# Substitutions in a minibinder against a DUF2383 domain-containing protein

The target was a DUF2383 domain-containing protein from Pseudomonadaceae.

Target sequence: MPTLDKTLTQLNHLLMSCHDARLSYRRLAGRASTSEQQRLFNEREQQCSALIDCLHTQILTYGGRPAQHLSLLGALRHGWRSFTVLLLPELGRTRIRTALHNEQRIRHGVEQVFAEQLSPRFRQQLLEHRSLSVDFESRVRAKLET

Starting binder sequence: GDEERKEALVELADDIFDSMIDETEEKIERADESGGSSDETRELIARLIEAVFSLAADLVALLRQ

A model of the two together, with the target as the first chain:
Amino acid sequence: MPTLDKTLTQLNHLLMSCHDARLSYRRLAGRASTSEQQRLFNEREQQCSALIDCLHTQILTYGGRPAQHLSLLGALRHGWRSFTVLLLPELGRTRIRTALHNEQRIRHGVEQVFAEQLSPRFRQQLLEHRSLSVDFESRVRAKLET
Amino acid sequence: GDEERKEALVELADDIFDSMIDETEEKIERADESGGSSDETRELIARLIEAVFSLAADLVALLRQ
């Protein structure tokens, strides 16, 4: 039955999205104009790291091999953001759009994994991380929209 | 103002970029599920890169007007 292979594929897709997001939030924190913005992005970076660890454990439990690199498309996303910052620095809306897009990709990946047969403990961990994503999105809109 | 115009142009280019890369990601995901080859994935990425360079050139030209 191919269900386990599909589960590992979905776990690795989510893992890659988390790696991309973690780098994105690290860069956003490094370019933050206020301490409050810096803390916001650093907190989300740490939450992404926790989800990455959770996914690593689950993939290894299933006998799979965790992806450890940015996706090629992830690298292109980061290059595009660097390019547009050079053209028009300090776009607050660009930071918001980047964060919202990162979270959309993570939650899409979470929903794809939810369609699989998961242990109750891991399912609960994913639910907690989905809630963190929703909370973070709300905080981004409240703190970065002008 | 001119600054508001430039912001709108960058935001539009960001939207187009995100749409192109998300669509490419979805196509690659479907190819993987169908047992697609790495050559197919490389071609999809190559076409995306060409489109991104074109978009970048257009954006620079528009910002200079």

All structures and outcomes described here were computed predictions about the interface, and none was measured in a laboratory.

## 1. D to Q at position 15

In the predictions, substituting D to Q at position 15 appeared to be neutral. D15, on the binder's first helix, had formed a salt bridge with target R97, and the uncharged glutamine still rested against that arginine. The charge pairing therefore seemed dispensable, and the starting design remained the parent.

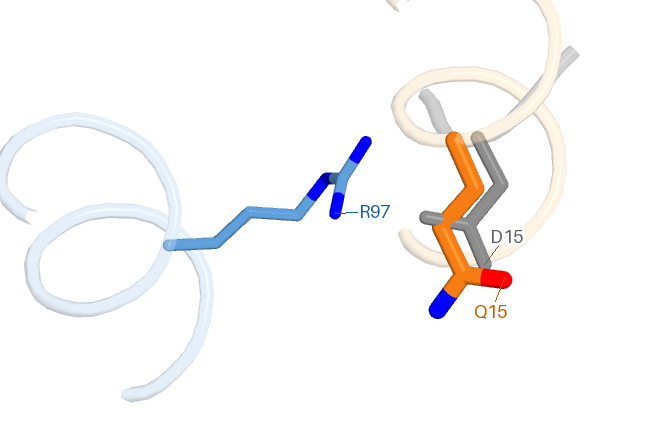
D to Q at position 15 beside target R97, with the old side chain in gray, the new one in orange and the target in blue. Here and below, any dashes link polar atoms that lie close in one sampled model; the text counts only contacts that most of the models share.

## 2. E to K at position 25

What E to K at position 25 did was leave predicted binding essentially as it was. The first-helix glutamate had touched target L73 and formed salt bridges with R77 and R105. Lysine kept L73 and reached target M16, but placed its positive charge near R77. Binder D18 replaced D22 as a partner for that arginine, a rearrangement that may have cushioned the charge reversal. The parent kept E25.

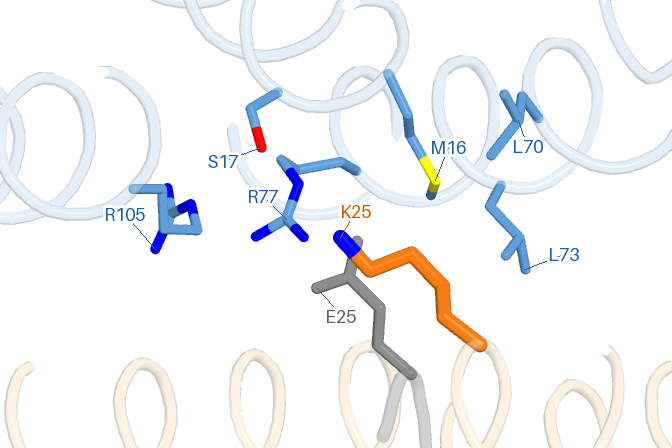
E to K at position 25, with target M16, L73, R77 and R105.

## 3. E to Y at position 25

The computed effect of E to Y at position 25 was neutral. Tyrosine gave up the glutamate's salt bridges but lay against target N12, H13, M16, A67 and L73, so broader packing may have offset the lost charge. Elsewhere, binder D18 paired with target R77 and binder E7 met R93, while binder E3 approached the like-charged target E90. The substitution was not kept.

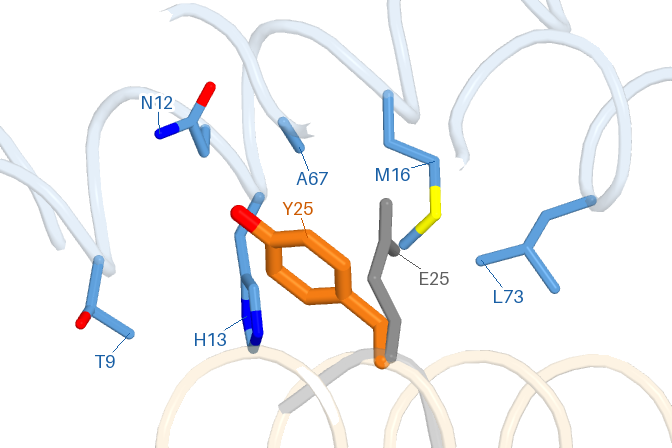
E to Y at position 25 near target N12, H13, M16, A67 and L73, with the old binder laid onto the new pose.

## 4. K to M at position 6

As modelled, K to M at position 6 appeared to make little difference. Both side chains leaned on target L88 from the first helix, suggesting that this contact needed only a hydrocarbon chain. Several other interactions lapsed without evident cost, including the salt bridge from binder E25 to target R105. The parent was unchanged.

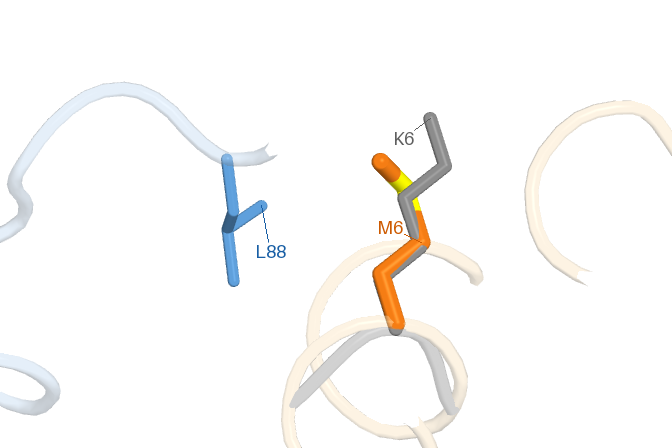
K to M at position 6 beside target L88, with the old binder superimposed on the new pose.

## 5. F to Y at position 17

What F to Y at position 17 did was reduce predicted binding. F17, midway along the first helix, had nestled against target L76, R77 and W80. Tyrosine preserved those contacts and added hydrogen bonds to the backbone of L76 and R77, while binder D18 gained a salt bridge to R77. Removing water from the hydroxyl at this largely nonpolar site may have cost more than the new bonds returned. F17 stayed.

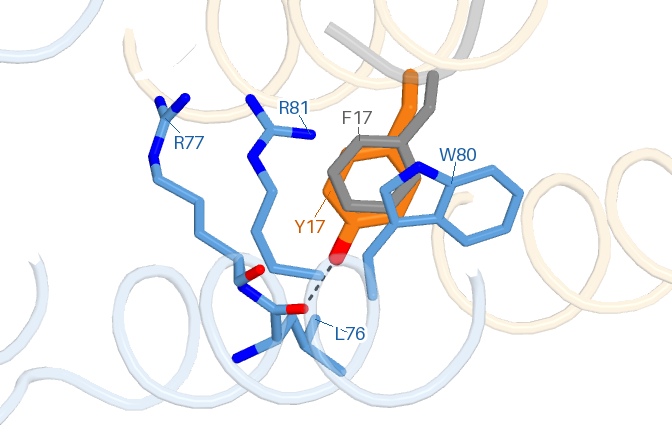
F to Y at position 17 among target L76, R77, W80 and R81.

## 6. L to V at position 59

The effect of L to V at position 59 on modelled binding was neutral. On the second helix, the shorter valine only grazed target L87, against which leucine had rested, and neighbouring V60 also lost its contact with L87. Binder E33 gained a hydrogen bond to target Q10. Either that bond compensated or the L87 patch tolerated looser packing. The parent retained L59.

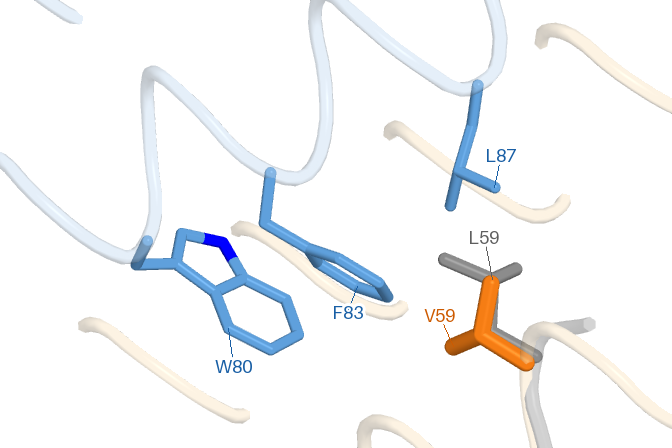
L to V at position 59, with target W80, F83 and L87.

## 7. F to R at position 17

By computation, F to R at position 17 appeared to compromise binding severely. The binder could not be placed reliably, so no new contacts could be read. Arginine presumably sacrificed the ring's fit against target L76 and W80 while bringing positive charge toward R77. Together with the tyrosine result, this suggested a need for a nonpolar side chain, and F17 was again retained.

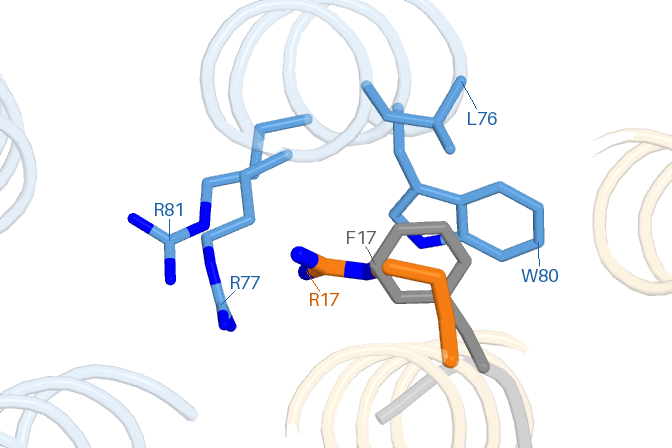
F to R at position 17, shown with target L76, R77, W80 and R81.

## 8. E to D at position 3

Substituting E to D at position 3 essentially left expected binding where it stood. Near the start of the first helix, E3 had only brushed target L88, and the shorter aspartate made no consistent contact. There was apparently little to lose here, and the parent stayed the same.

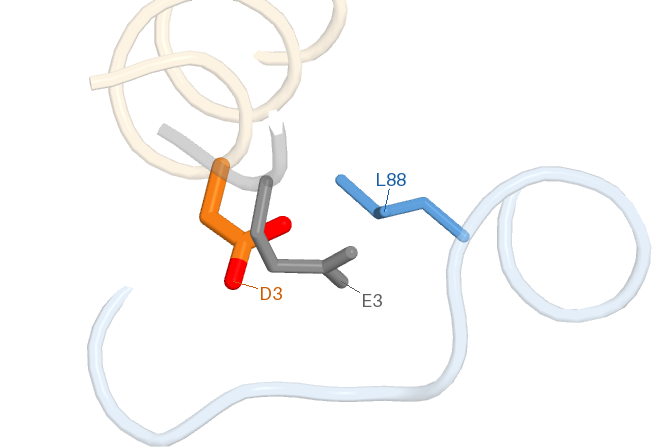
E to D at position 3, with target L88.

## 9. D to N at position 14

The predicted effect of D to N at position 14 was favorable. The first-helix aspartate had made a hydrogen bond to target W80 and a salt bridge with R81. Asparagine kept the former, lost the latter and added a backbone hydrogen bond to target R97. Binder D18 also paired with R97, and binder D32 and E33 formed hydrogen bonds to target H13 and Q10, respectively. A neutral amide of similar size may have let the helix settle better along its length. This design became the parent.

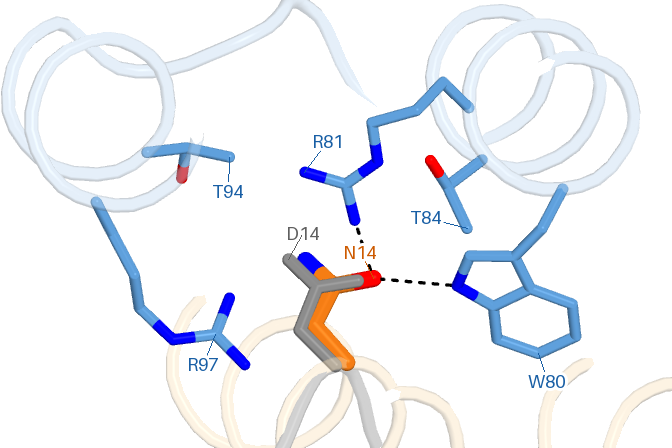
D to N at position 14 among target W80, R81, T84, T94 and R97.

## 10. L to W at position 48

In the predictions, L to W at position 48 appeared to weaken binding relative to the new parent. Both residues met target L76 from the second helix, but the first helix's contacts changed. Binder E11 gained target R97 and binder N14 gained R81, whereas binder A13, D18 and D32 lost their interactions with W80, R97 and H13, respectively. The bulky indole may have shifted the binder's seating. L48 was kept.

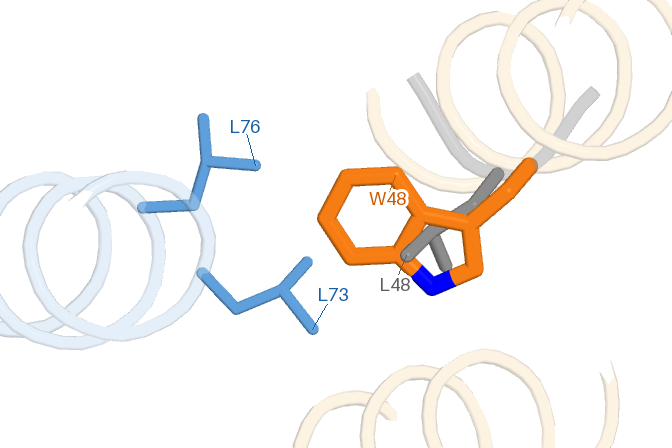
L to W at position 48 beside target L73 and L76.

## 11. L to F at position 55

What L to F at position 55 did was leave computed binding about level. Like leucine, the second-helix phenylalanine lay against target W80, which binder L59 now also touched. Binder A13 lost W80 and binder D18 lost its bridge to R97, as in the previous design, so those losses alone did not seem decisive. The substitution was not carried forward.

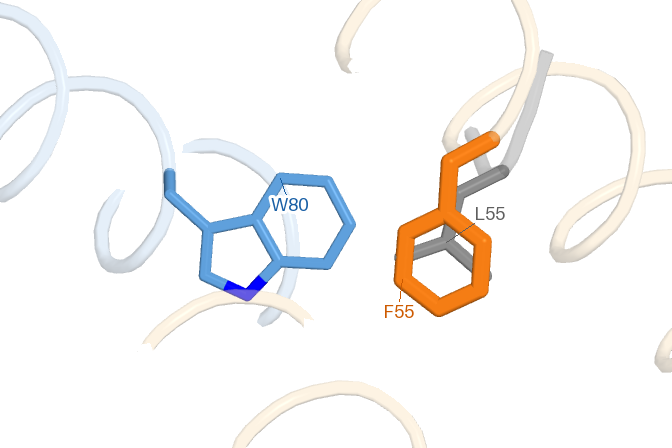
L to F at position 55 beside target W80.

## 12. D to K at position 18

The modelled effect of D to K at position 18 was detrimental. This first-helix residue stayed against target H101, but its salt bridge with R97 gave way to a close approach of positive charges. Repulsion was the likely cause, and a new bridge from binder E11 to R97 apparently did not make up for it. The parent kept D18.

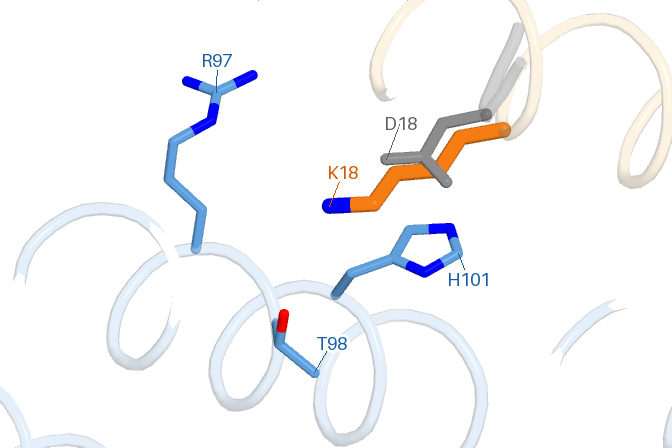
D to K at position 18, with target R97, T98 and H101.

## 13. N to Y at position 14

As computed, N to Y at position 14 appeared to compromise binding. Tyrosine contacted target W80, T84 and T94 and formed a hydrogen bond to T84, but surrendered the asparagine's bonds to W80 and R97. Binder D18 also lost its bridge to R97. Since both aspartate and asparagine had bonded to W80, the site seemed to suit a compact polar group better than a large ring. N14 remained.

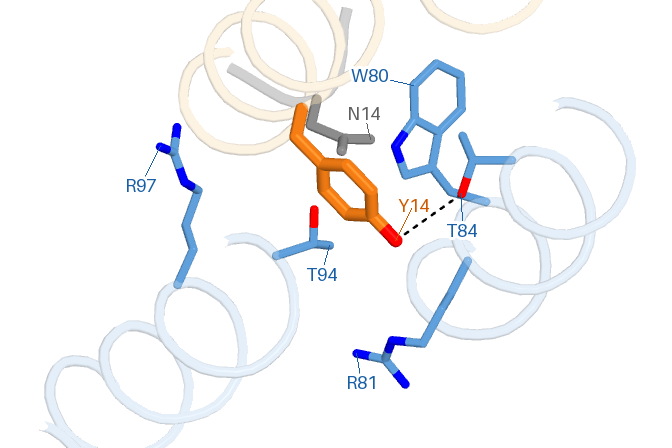
N to Y at position 14 among target W80, R81, T84, T94 and R97.

## 14. I to T at position 21

What I to T at position 21 did was greatly boost predicted binding. Isoleucine had pressed against target L73, L76 and R77 from the first helix, whereas threonine scarcely reached them, and the bridge from binder D18 to target R97 disappeared. These contacts did not explain the gain. The smaller, more polar residue might have eased crowding near R77, but that remained conjecture. This design, carrying N14 and T21, became the parent.

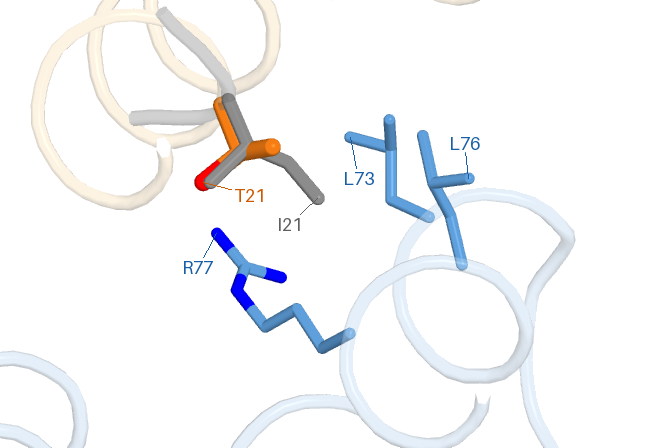
I to T at position 21, with target L73, L76 and R77.

## 15. D to E at position 32

The effect of D to E at position 32 on expected binding was unfavorable. At the end of the first helix, either acid formed a hydrogen bond to target H13, so the contacts offered no explanation. The longer, more flexible glutamate may have been costlier to hold in place. D32 was retained.

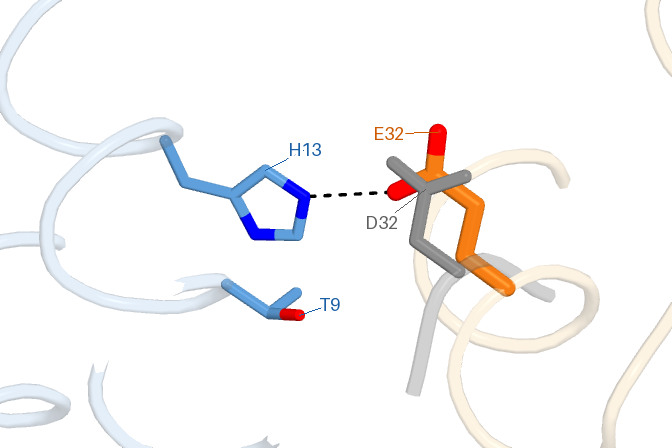
D to E at position 32 near target T9 and H13.

## 16. D to G at position 22

In the predictions, D to G at position 22 appeared to weaken binding sharply. Aspartate had formed a salt bridge with target R77 and had both rested against and hydrogen-bonded to H101, while glycine made no lasting contact. Binder D18 and D32 also lost target H101 and H13, respectively, although binder T41 reached H69. The lost polar anchor and glycine's tendency to destabilize a helix, here the first, could both have contributed. The parent kept D22.

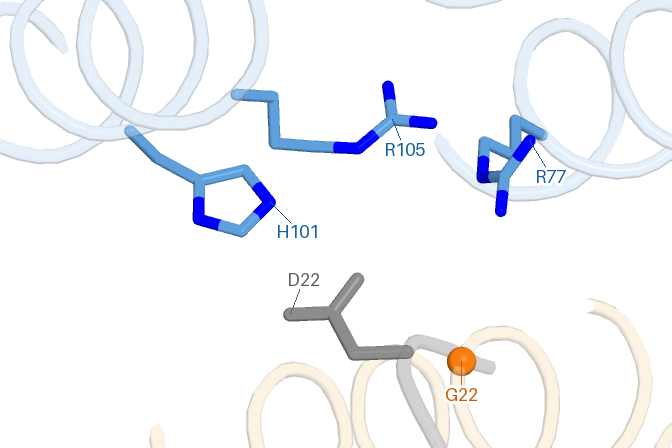
D to G at position 22, with target R77, H101 and R105.

## 17. I to V at position 28

Substituting I to V at position 28 left modelled binding much as it was. The first-helix isoleucine had only skimmed target L73, and valine had no persistent partner, while binder E11 gained a salt bridge with target R97. The position seemed peripheral, and the substitution was not adopted.

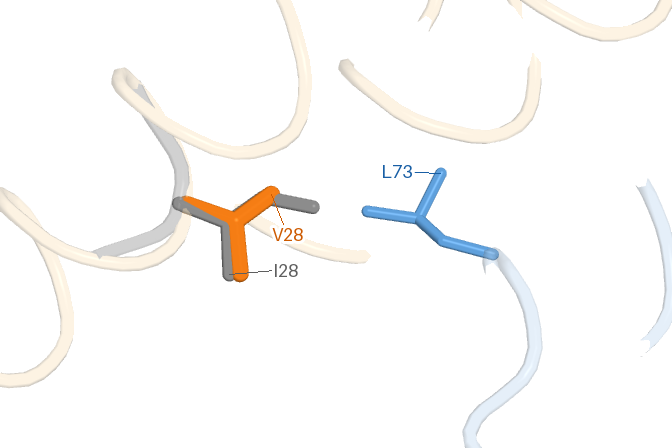
I to V at position 28, with target L73.

## What the predictions favored

The best design was design 14, which combined D to N at position 14 with I to T at position 21. It was predicted to bind far better than the starting design, and its interface was modelled with confidence.

Final binder sequence: GDEERKEALVELANDIFDSMTDETEEKIERADESGGSSDETRELIARLIEAVFSLAADLVALLRQ

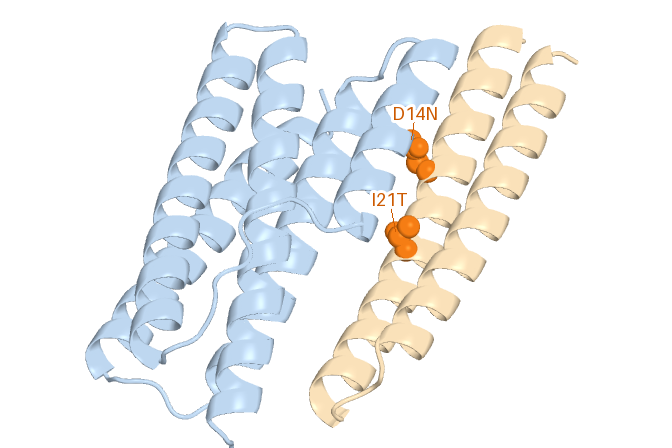
The whole final complex, with the target in pale blue, the binder in pale orange and the substituted side chains N14 and T21 as orange spheres.

The predictions favored a nonpolar binder face along the target's L72, L76, W80, F83, L87 and L88. Binder F17 sat at its centre and fared best as an unmodified phenyl ring. Binder L48 was preferred to tryptophan, whereas positions 6, 55 and 59 tolerated the nonpolar alternatives tried. Binder V10, A13, I45, V52, A56, V60 and L63 completed this face but were never varied.

Beside it, the target's arginines and histidines favored compact polar partners on the binder: a neutral amide at position 14 bonded to target W80, aspartates at 18 and 22 facing R81, R77 and H101, and aspartate at 32 bonded to H13. Threonine was strongly preferred to isoleucine at 21 despite making less contact. Not every salt bridge mattered, since binder positions 15 and 25 gave up their negative charge with little predicted effect.

The binder changes to avoid, by these predictions, were a hydroxyl or positive charge at 17, a positive charge at 18, glycine at 22, large rings at 14 or 48, and a longer acid at 32.